User: What is the target, and where does the binder sit?

Expert: It is ribosome-binding factor A, a bacterial protein that helps the small ribosomal subunit mature. The site is an exposed strand edge flanked by helices and loops. All structures and binding outcomes here are computational predictions, not experimental measurements.

User: Here is the target: MNWRSDKLKSMFLEELNMVISKREDLKEIAFFTITDVELIDEGKILNVYFSVYDTKEKLNEKIEILTAKLNEISNEIKGKIRKRIRTKFVPNIVFKYDNTPDRASRIEEIFKKINSKYSY
And the starting 87-residue minibinder: MSEEEKIEEIEEKLKEFVKEEARRQGGNIKKLIVRYPPDGDLASVLIKFENGYIAFFFIVSKDIEILKEMASVGIDELIEVIRRRKQ

Predicted complex (target, then binder):
Amino acid sequence: MNWRSDKLKSMFLEELNMVISKREDLKEIAFFTITDVELIDEGKILNVYFSVYDTKEKLNEKIEILTAKLNEISNEIKGKIRKRIRTKFVPNIVFKYDNTPDRASRIEEIFKKINSKYSY
Amino acid sequence: MSEEEKIEEIEEKLKEFVKEEARRQGGNIKKLIVRYPPDGDLASVLIKFENGYIAFFFIVSKDIEILKEMASVGIDELIEVIRRRKQ
């Protein structure tokens, strides 16, 4: 079970990497992370935790946008994984925001550098 | 130097930085995938650690130094999340 669970997580993340690198509509979210992946409900659900960083004013909007985009992508990825694992059930993929400990000040400094180089 | 070679250089520099940064922050890497497509400014980084944990983040920048700084933040965030989940 552990070997097959790890293989499924790896295949999902590889497909996610490929699909996201081609999405033009994600560029407005300058930085986001996948912080954990877990298989629950006897392998029927793959929870994918993510974090996104922005100012407090924009944060909730970015979370909503990213969650919607990732869930849209998950159906495409599920189809690709199903083709790779012909004999296995592919779990439902659920993206969940991860309320991670605070790196906001460090990230704000980086965003200030980006904005000062490229004034709008 | 060709455009393909310049893009591979940025991707390779980021890959080498991520290896060093992940090791410095306490991770042994099993697999590392770094993509920096030639027609974009979006880097994607997937790190598979020997303990089974995975770091995966995306950075939009054309500046290698910004890519490095954000990658460091991405790795650091994963380690903090791992510590909390292990309790």
How do they meet?

Expert: The binder's third strand pairs with the target's edge strand, while its second helix lies against the target's C-terminal helix. Each design is compared with the template, the best so far. Mutated residues are always the binder's, and their contact partners are the target's.

User: What about asparagine in place of Glu77, a second-helix residue that only grazes Tyr53?

Expert: It ranks better and becomes the template. Asn77 hydrogen-bonds to Tyr53 and rests against that ring and Pro101. The shorter, neutral amide probably suits this spot better than a carboxylate.

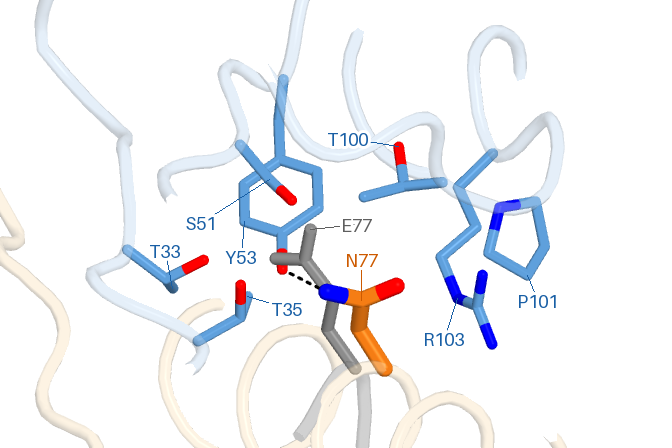
Asparagine in place of Glu77 near target Tyr53 and Pro101, with the old side chain gray, the new one orange and target residues blue. Throughout, dashed lines are the polar contacts of just the one model drawn; the text follows the consensus of the predictions, so the two can differ.

User: Take tyrosine in place of Phe57, isoleucine in place of Phe58 and methionine in place of Asp63. Phe57 contacts Phe31 and Thr33; Phe58 contacts Asn17, Ile20 and Phe32; Asp63, in a loop, salt-bridges to Lys117 and hydrogen-bonds to Tyr118.

Expert: This is a far poorer predicted binder, with no reliable placement on the target. Strand packing and polar contacts may both suffer, but their shares cannot be separated.

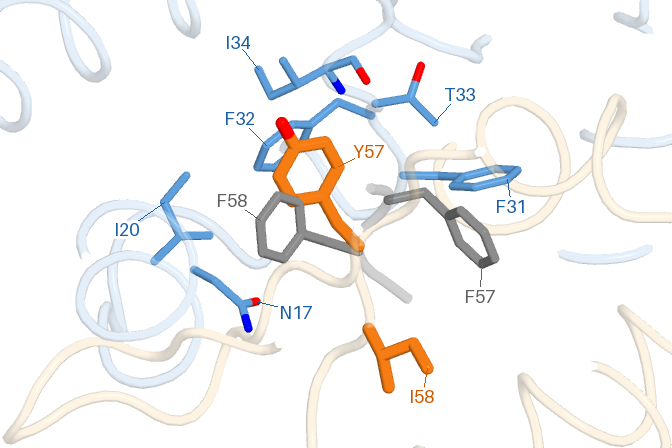
Tyrosine in place of Phe57 and isoleucine in place of Phe58, overlaid on the earlier pose by target Ile20, Phe31 and Phe32.

User: And just alanine in place of Asp63, the partner of Lys117 and Tyr118?

Expert: It ranks worse, and its docking is uncertain. A methyl group can make neither the salt bridge nor the hydrogen bond, which suggests these help secure the loop.

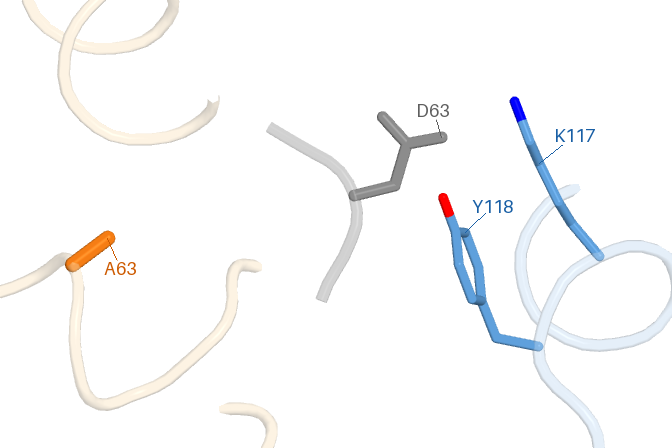
Alanine in place of Asp63, overlaid on the earlier pose beside target Lys117 and Tyr118.

User: How about serine in place of Phe57, which lies against Phe31 and Thr33?

Expert: The calculation strongly disfavors it and settles on no clear arrangement. Small, polar serine probably leaves uncovered the surface that the phenyl ring buries.

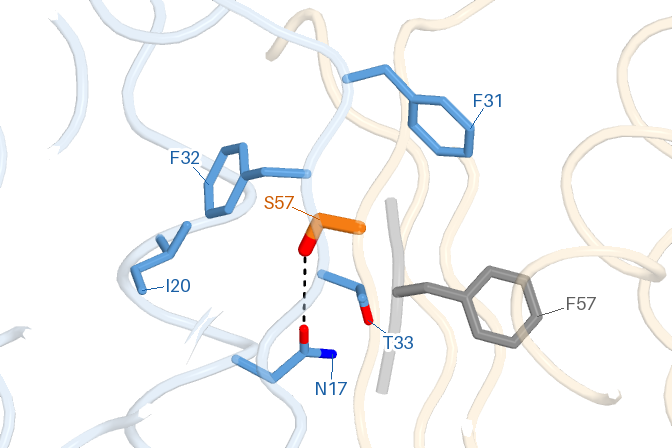
Serine in place of Phe57, near target Phe31 and Thr33.

User: Consider tyrosine in place of Arg35, methionine in place of Phe56 and valine in place of Met70. Arg35 brushes Asn17, Met18 and Ser21; Phe56 meets Leu13, Leu16 and Ile34; Met70 meets Phe31, Ile110 and Phe111.

Expert: The combination ranks worse, and the modeled complex is unreliable. Valine may be too short to span Met70's hydrophobic patch, though the other mutations could be responsible.

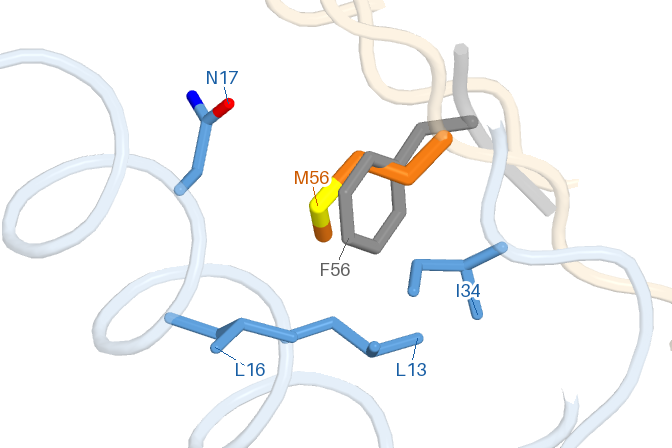
Methionine in place of Phe56, near target Leu13, Leu16 and Ile34.

User: What if alanine goes in place of Phe56, Gly74 and Val81? Phe56 has those same partners, while Gly74 just reaches Phe31, and Val81 skims Thr35 and Asp98.

Expert: That gives a better predicted binder, and all three carry forward. Ala56 keeps its backbone hydrogen bond and packing with Ile34, Ala74 sits against Phe31, and Ala81 makes no lasting contact. Alanine at 74 could fill a small gap and steady the helix, but no mutation can be credited individually.

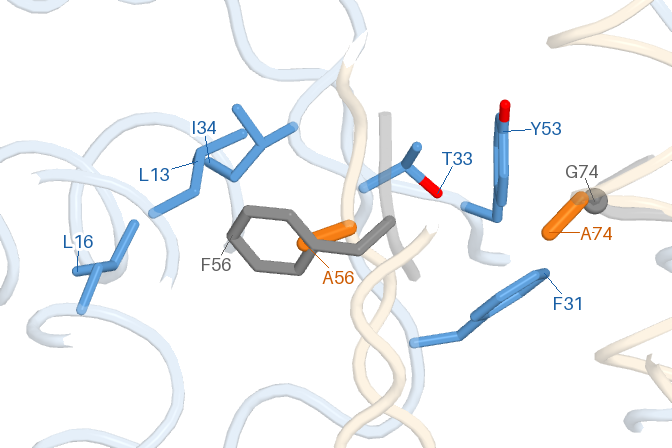
Alanine in place of Phe56 and Gly74, near target Leu13, Phe31 and Ile34.

User: Suppose we put tyrosine in place of Phe58, alanine in place of Val60 and lysine in place of Val73. Phe58 lies by Asn17, Ile20 and Phe32, Val60 by Lys27 and Ala30, and Val73 by Arg106 and Ile107.

Expert: The set is predicted to be very damaging. Tyr58 adds a hydrogen bond to Asn17 and Ala60 keeps its partners, but Lys73 brings positive charge close to Arg106. The binder's Glu69 and Met70 also lose Ile110. Repulsion unsettling the helix is one plausible cause.

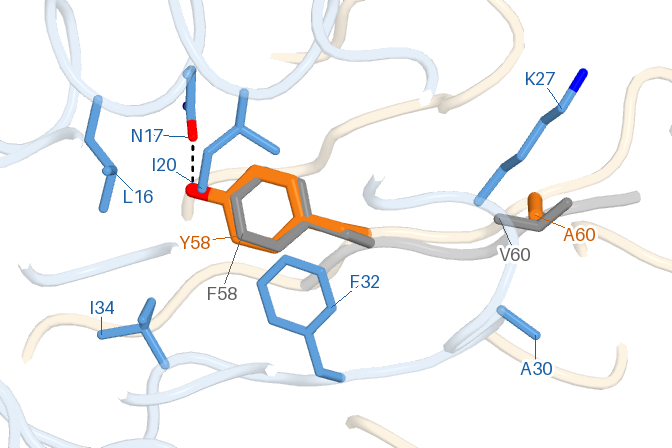
Tyrosine in place of Phe58 and alanine in place of Val60, near target Asn17, Ile20 and Ala30.

User: And lysine in place of Arg35, which touches Ser21, with tyrosine in place of Val60 and isoleucine in place of Val73, at the sites just described?

Expert: These are predicted to be tolerated, ranking about level, so the template stays. Lys35 hardly reaches Asn17, Tyr60 adds Leu26, and Ile73 adds Phe31, Arg103 and Ile110. The extra contacts bring no net gain.

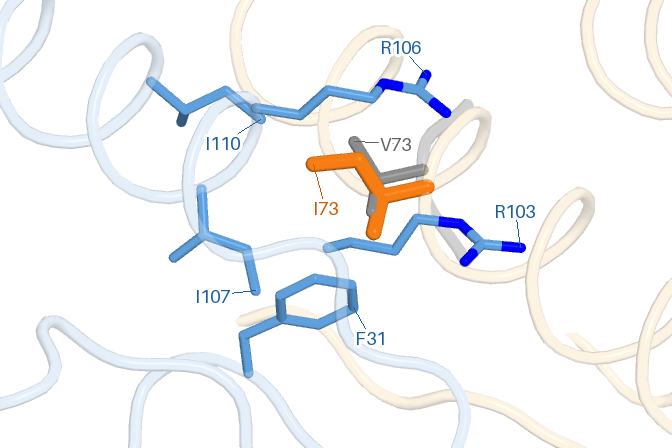
Isoleucine in place of Val73, near target Phe31, Arg106 and Ile110.

User: What about methionine in place of Leu46, leucine in place of Glu69 and aspartate in place of Ala74? Leu46 contacts Leu13 and Glu14, Glu69 salt-bridges to Lys113, and Ala74 touches Phe31.

Expert: This ranks far worse, with no trustworthy binding geometry. Burying a carboxylate against Phe31 is probably costly, and leucine cannot keep the salt bridge.

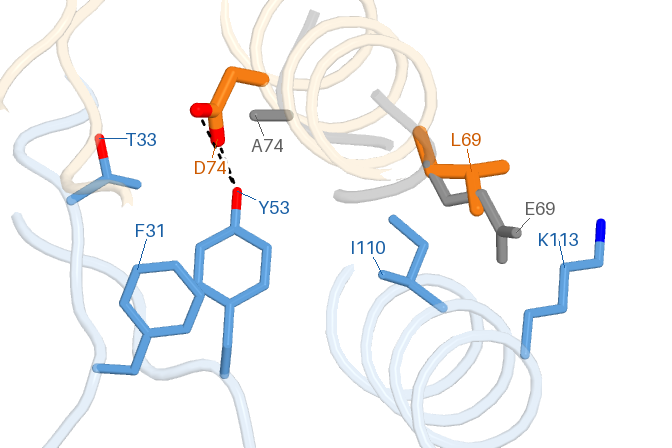
Leucine in place of Glu69 and aspartate in place of Ala74, near target Phe31 and Lys113.

User: Then glutamate in place of Ala56, beside Ile34, with leucine in place of Met70 and phenylalanine in place of Ala74, both against Phe31?

Expert: The calculation heavily disfavors them and cannot place the binder with confidence. Charge beside Ile34 or crowding at Phe31 could each explain it.

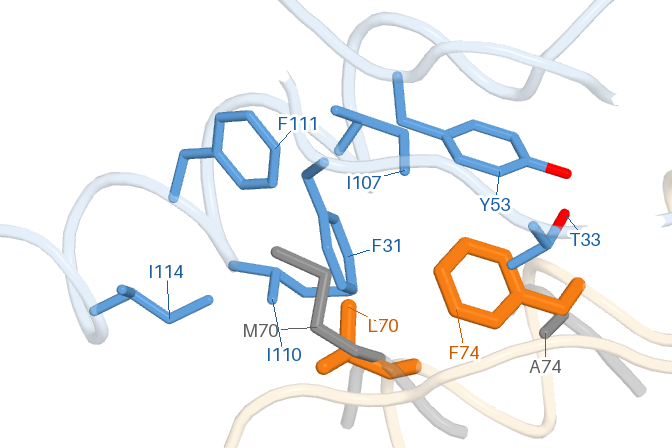
Leucine in place of Met70 and phenylalanine in place of Ala74, near target Phe31 and Ile110.

User: How about lysine in place of Gly40, a loop residue grazing Lys27, and glutamine in place of Arg85, which salt-bridges to Asp36?

Expert: The pair makes a much poorer predicted binder, its position unresolved. Glutamine gives up the charge pairing, while lysine may repel Lys27 or strain the loop.

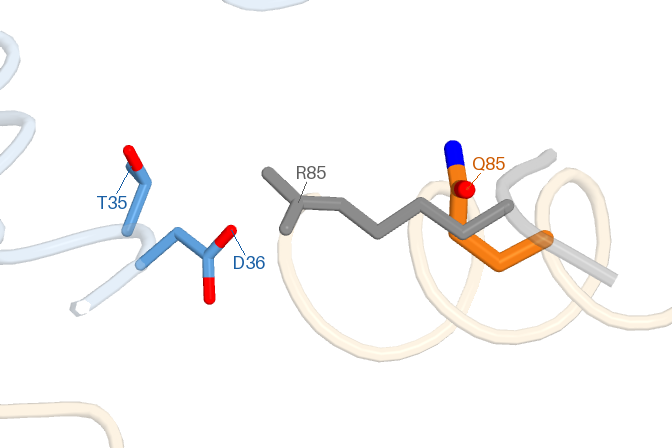
Glutamine in place of Arg85, overlaid on the earlier pose beside target Thr35 and Asp36.

User: And arginine in place of Ile54, a third-strand residue against Lys9, Ser10 and Leu13?

Expert: It is predicted to be advantageous, and the template adopts it. Arg54 still lies along Lys9 and Ser10 and forms a salt bridge with Asp6, as the binder's Lys48 now does too. Arginine's length apparently lets it combine packing with charge pairing.

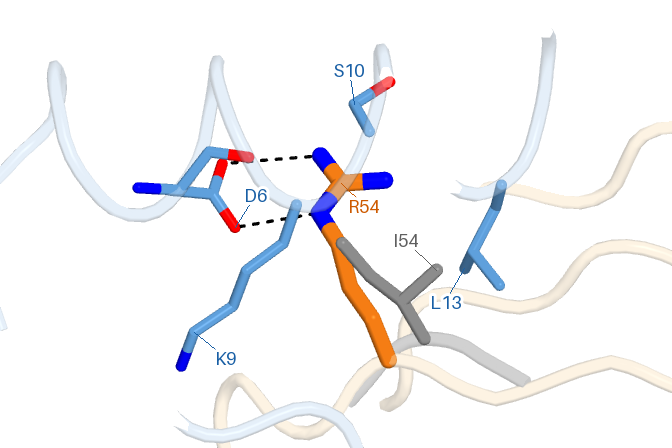
Arginine in place of Ile54, near target Asp6, Lys9 and Ser10.

User: What of valine in place of Phe58, which now contacts Leu16, Asn17, Ile20 and Phe32?

Expert: The design ranks worse. Val58 keeps Ile20 and the backbone hydrogen bond to Phe32 but loses Leu16 and Asn17. It seems too small to bridge the target's strand and helix.

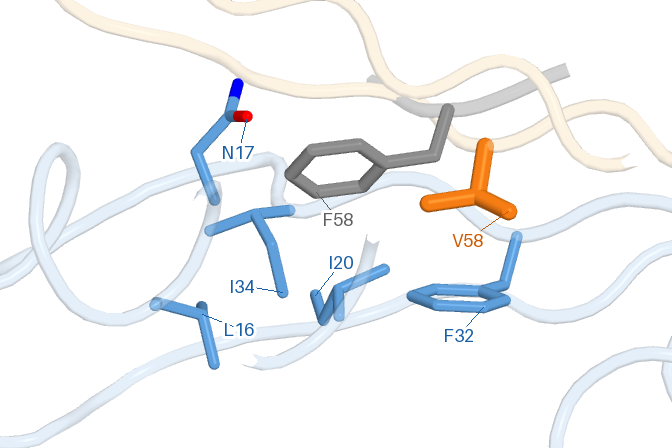
Valine in place of Phe58, near target Leu16, Asn17, Ile20 and Phe32.

User: Take threonine in place of Leu46, on Leu13, and isoleucine in place of Val73, now on Phe31, Arg103 and Arg106.

Expert: Together they rank much worse. Thr46 still touches Leu13, Ile73 shifts to Tyr53 and Ile110, and the binder's Arg54 ends up near the like charge of Lys9. Ile73 appeared in a tolerated design, so suspicion falls on the smaller, more polar threonine, though the template has since changed.

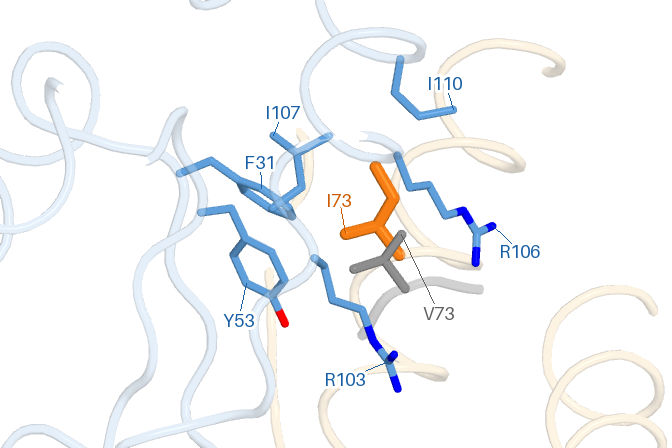
Isoleucine in place of Val73, near target Phe31, Tyr53 and Ile110.

User: And valine in place of Arg54, which pairs with Asp6 and lies along Lys9 and Ser10?

Expert: The calculation disfavors it. Val54 touches only Leu13, and the binder's Lys48 loses its salt bridge to Asp6 as well. This supports the idea that reach and positive charge matter here.

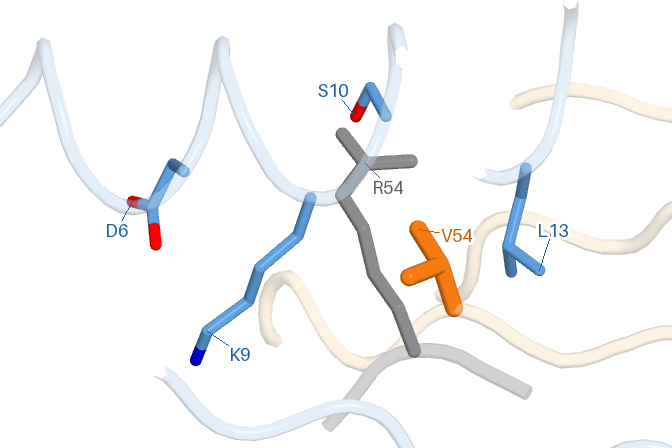
Valine in place of Arg54, near target Asp6 and Leu13.

User: What about aspartate in place of Lys48, the other partner of Asp6, and tyrosine in place of Ala55, in slight contact with Leu13, Ile34 and Thr35?

Expert: The result is a far poorer predicted binder. Asp48 loses the salt bridge and only skims Ser10, while Tyr55 presses on Thr35 and the binder's Leu78 loses that contact. Charge reversal and added bulk may both contribute.

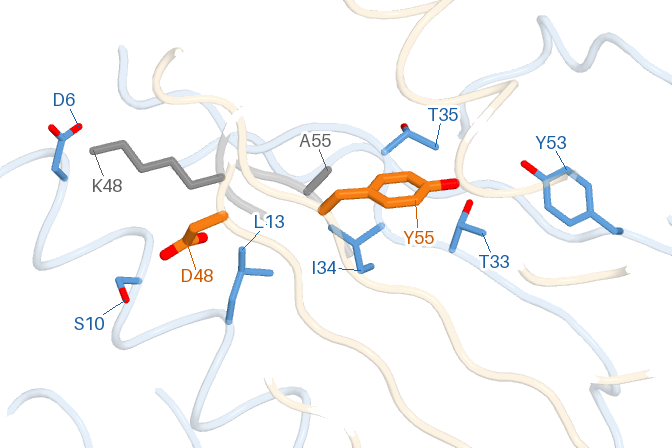
Aspartate in place of Lys48 and tyrosine in place of Ala55, near target Asp6, Ser10 and Thr35.

User: How does aspartate in place of Val73 fare, among Phe31, Arg103 and Arg106?

Expert: It is predicted to be severely damaging, and no dependable complex emerges. Despite the nearby arginines, the position probably needs nonpolar packing against Phe31 and the target's helix.

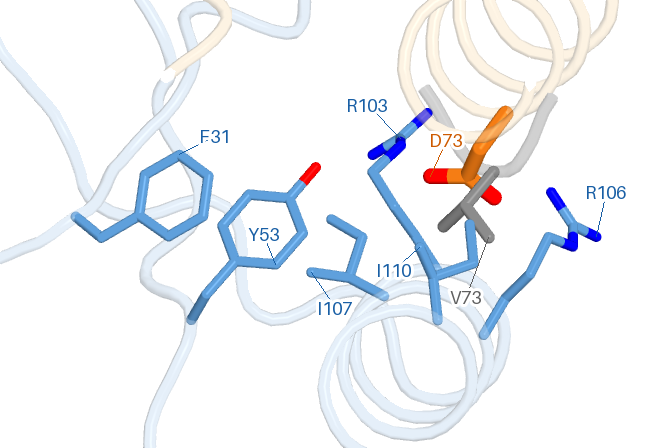
Aspartate in place of Val73, near target Phe31, Arg103 and Arg106.

User: Consider leucine in place of Ile59, on Phe31, and lysine in place of Val60, on Lys27 and Ala30.

Expert: This pair is favored by the calculation and joins the template. Leu59 stays on Phe31. Lys60 keeps valine's contacts, including the backbone hydrogen bond to Ala30, and adds a hydrogen bond to the backbone of Lys27. That bond may help, although neither mutation appears alone.

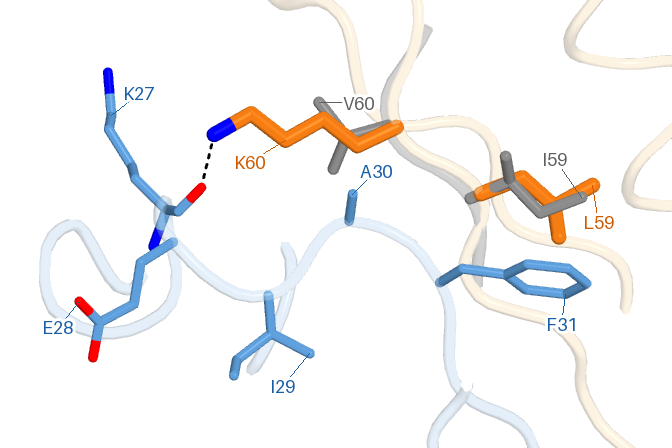
Leucine in place of Ile59 and lysine in place of Val60, near target Lys27, Ala30 and Phe31.

User: And aspartate in place of Glu3, methionine in place of Asn77 and lysine in place of Glu80? Glu3 has no stable partner, Asn77 hydrogen-bonds to Tyr53 and touches Pro101, and Glu80 brushes Arg103.

Expert: The design ranks far worse. Asp3 stays out of contact. Met77 lies against Tyr53, Asp102 and Arg103 without the hydrogen bond, Lys80 puts positive charge beside Arg103, and the binder's Asp76 loses its salt bridge to Arg106. Lost polar bonds and repulsion are the likely costs.

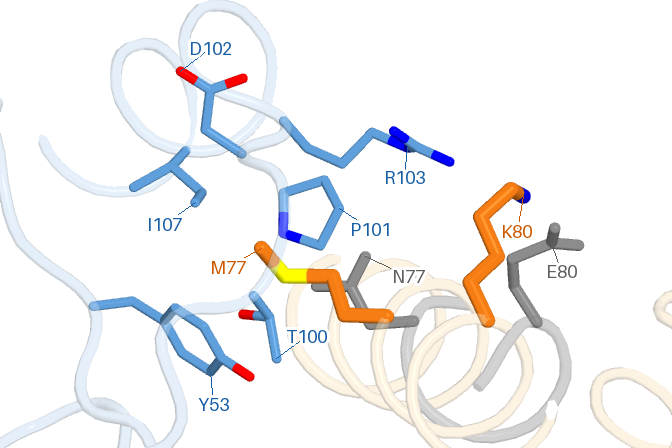
Methionine in place of Asn77 and lysine in place of Glu80, near target Tyr53 and Arg103.

User: Which design is best overall?

Expert: The template carrying Arg54, Ala56, Leu59, Lys60, Ala74, Asn77 and Ala81. It ranks far better than the start, with a confidently predicted interface.
Its sequence is: MSEEEKIEEIEEKLKEFVKEEARRQGGNIKKLIVRYPPDGDLASVLIKFENGYRAAFFLKSKDIEILKEMASVAIDNLIEAIRRRKQ

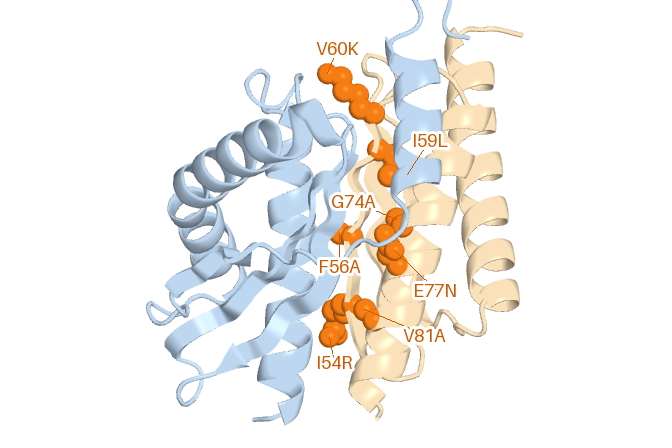
The final complex, target pale blue and binder pale orange, with side chains that differ from the start as orange spheres.

User: So what does this target want from a binder?

Expert: The predictions favor a strand whose positions 56, 58 and 60 hydrogen-bond to the target backbone at Ile34, Phe32 and Ala30. Phenylalanine suits 57 and 58, while alanine suffices at 56. The target's Phe31 is best surrounded by nonpolar binder residues: Leu59, Met70, Val73 and a small Ala74.

Around that core, the calculation prefers complementary polar groups: binder Arg54 and Lys48 for target Asp6, Asn77 for Tyr53 and Asp63 for Lys117. The binder's Glu69, Asp76 and Arg85 also pair with opposite charges, though none is varied alone.

The predictions argue against shrinking binder positions 57 or 58 and against charge at 73. Less certainly, since these come in combinations, they disfavor bulk or charge at 74 and lysines facing the target's Arg103 and Arg106.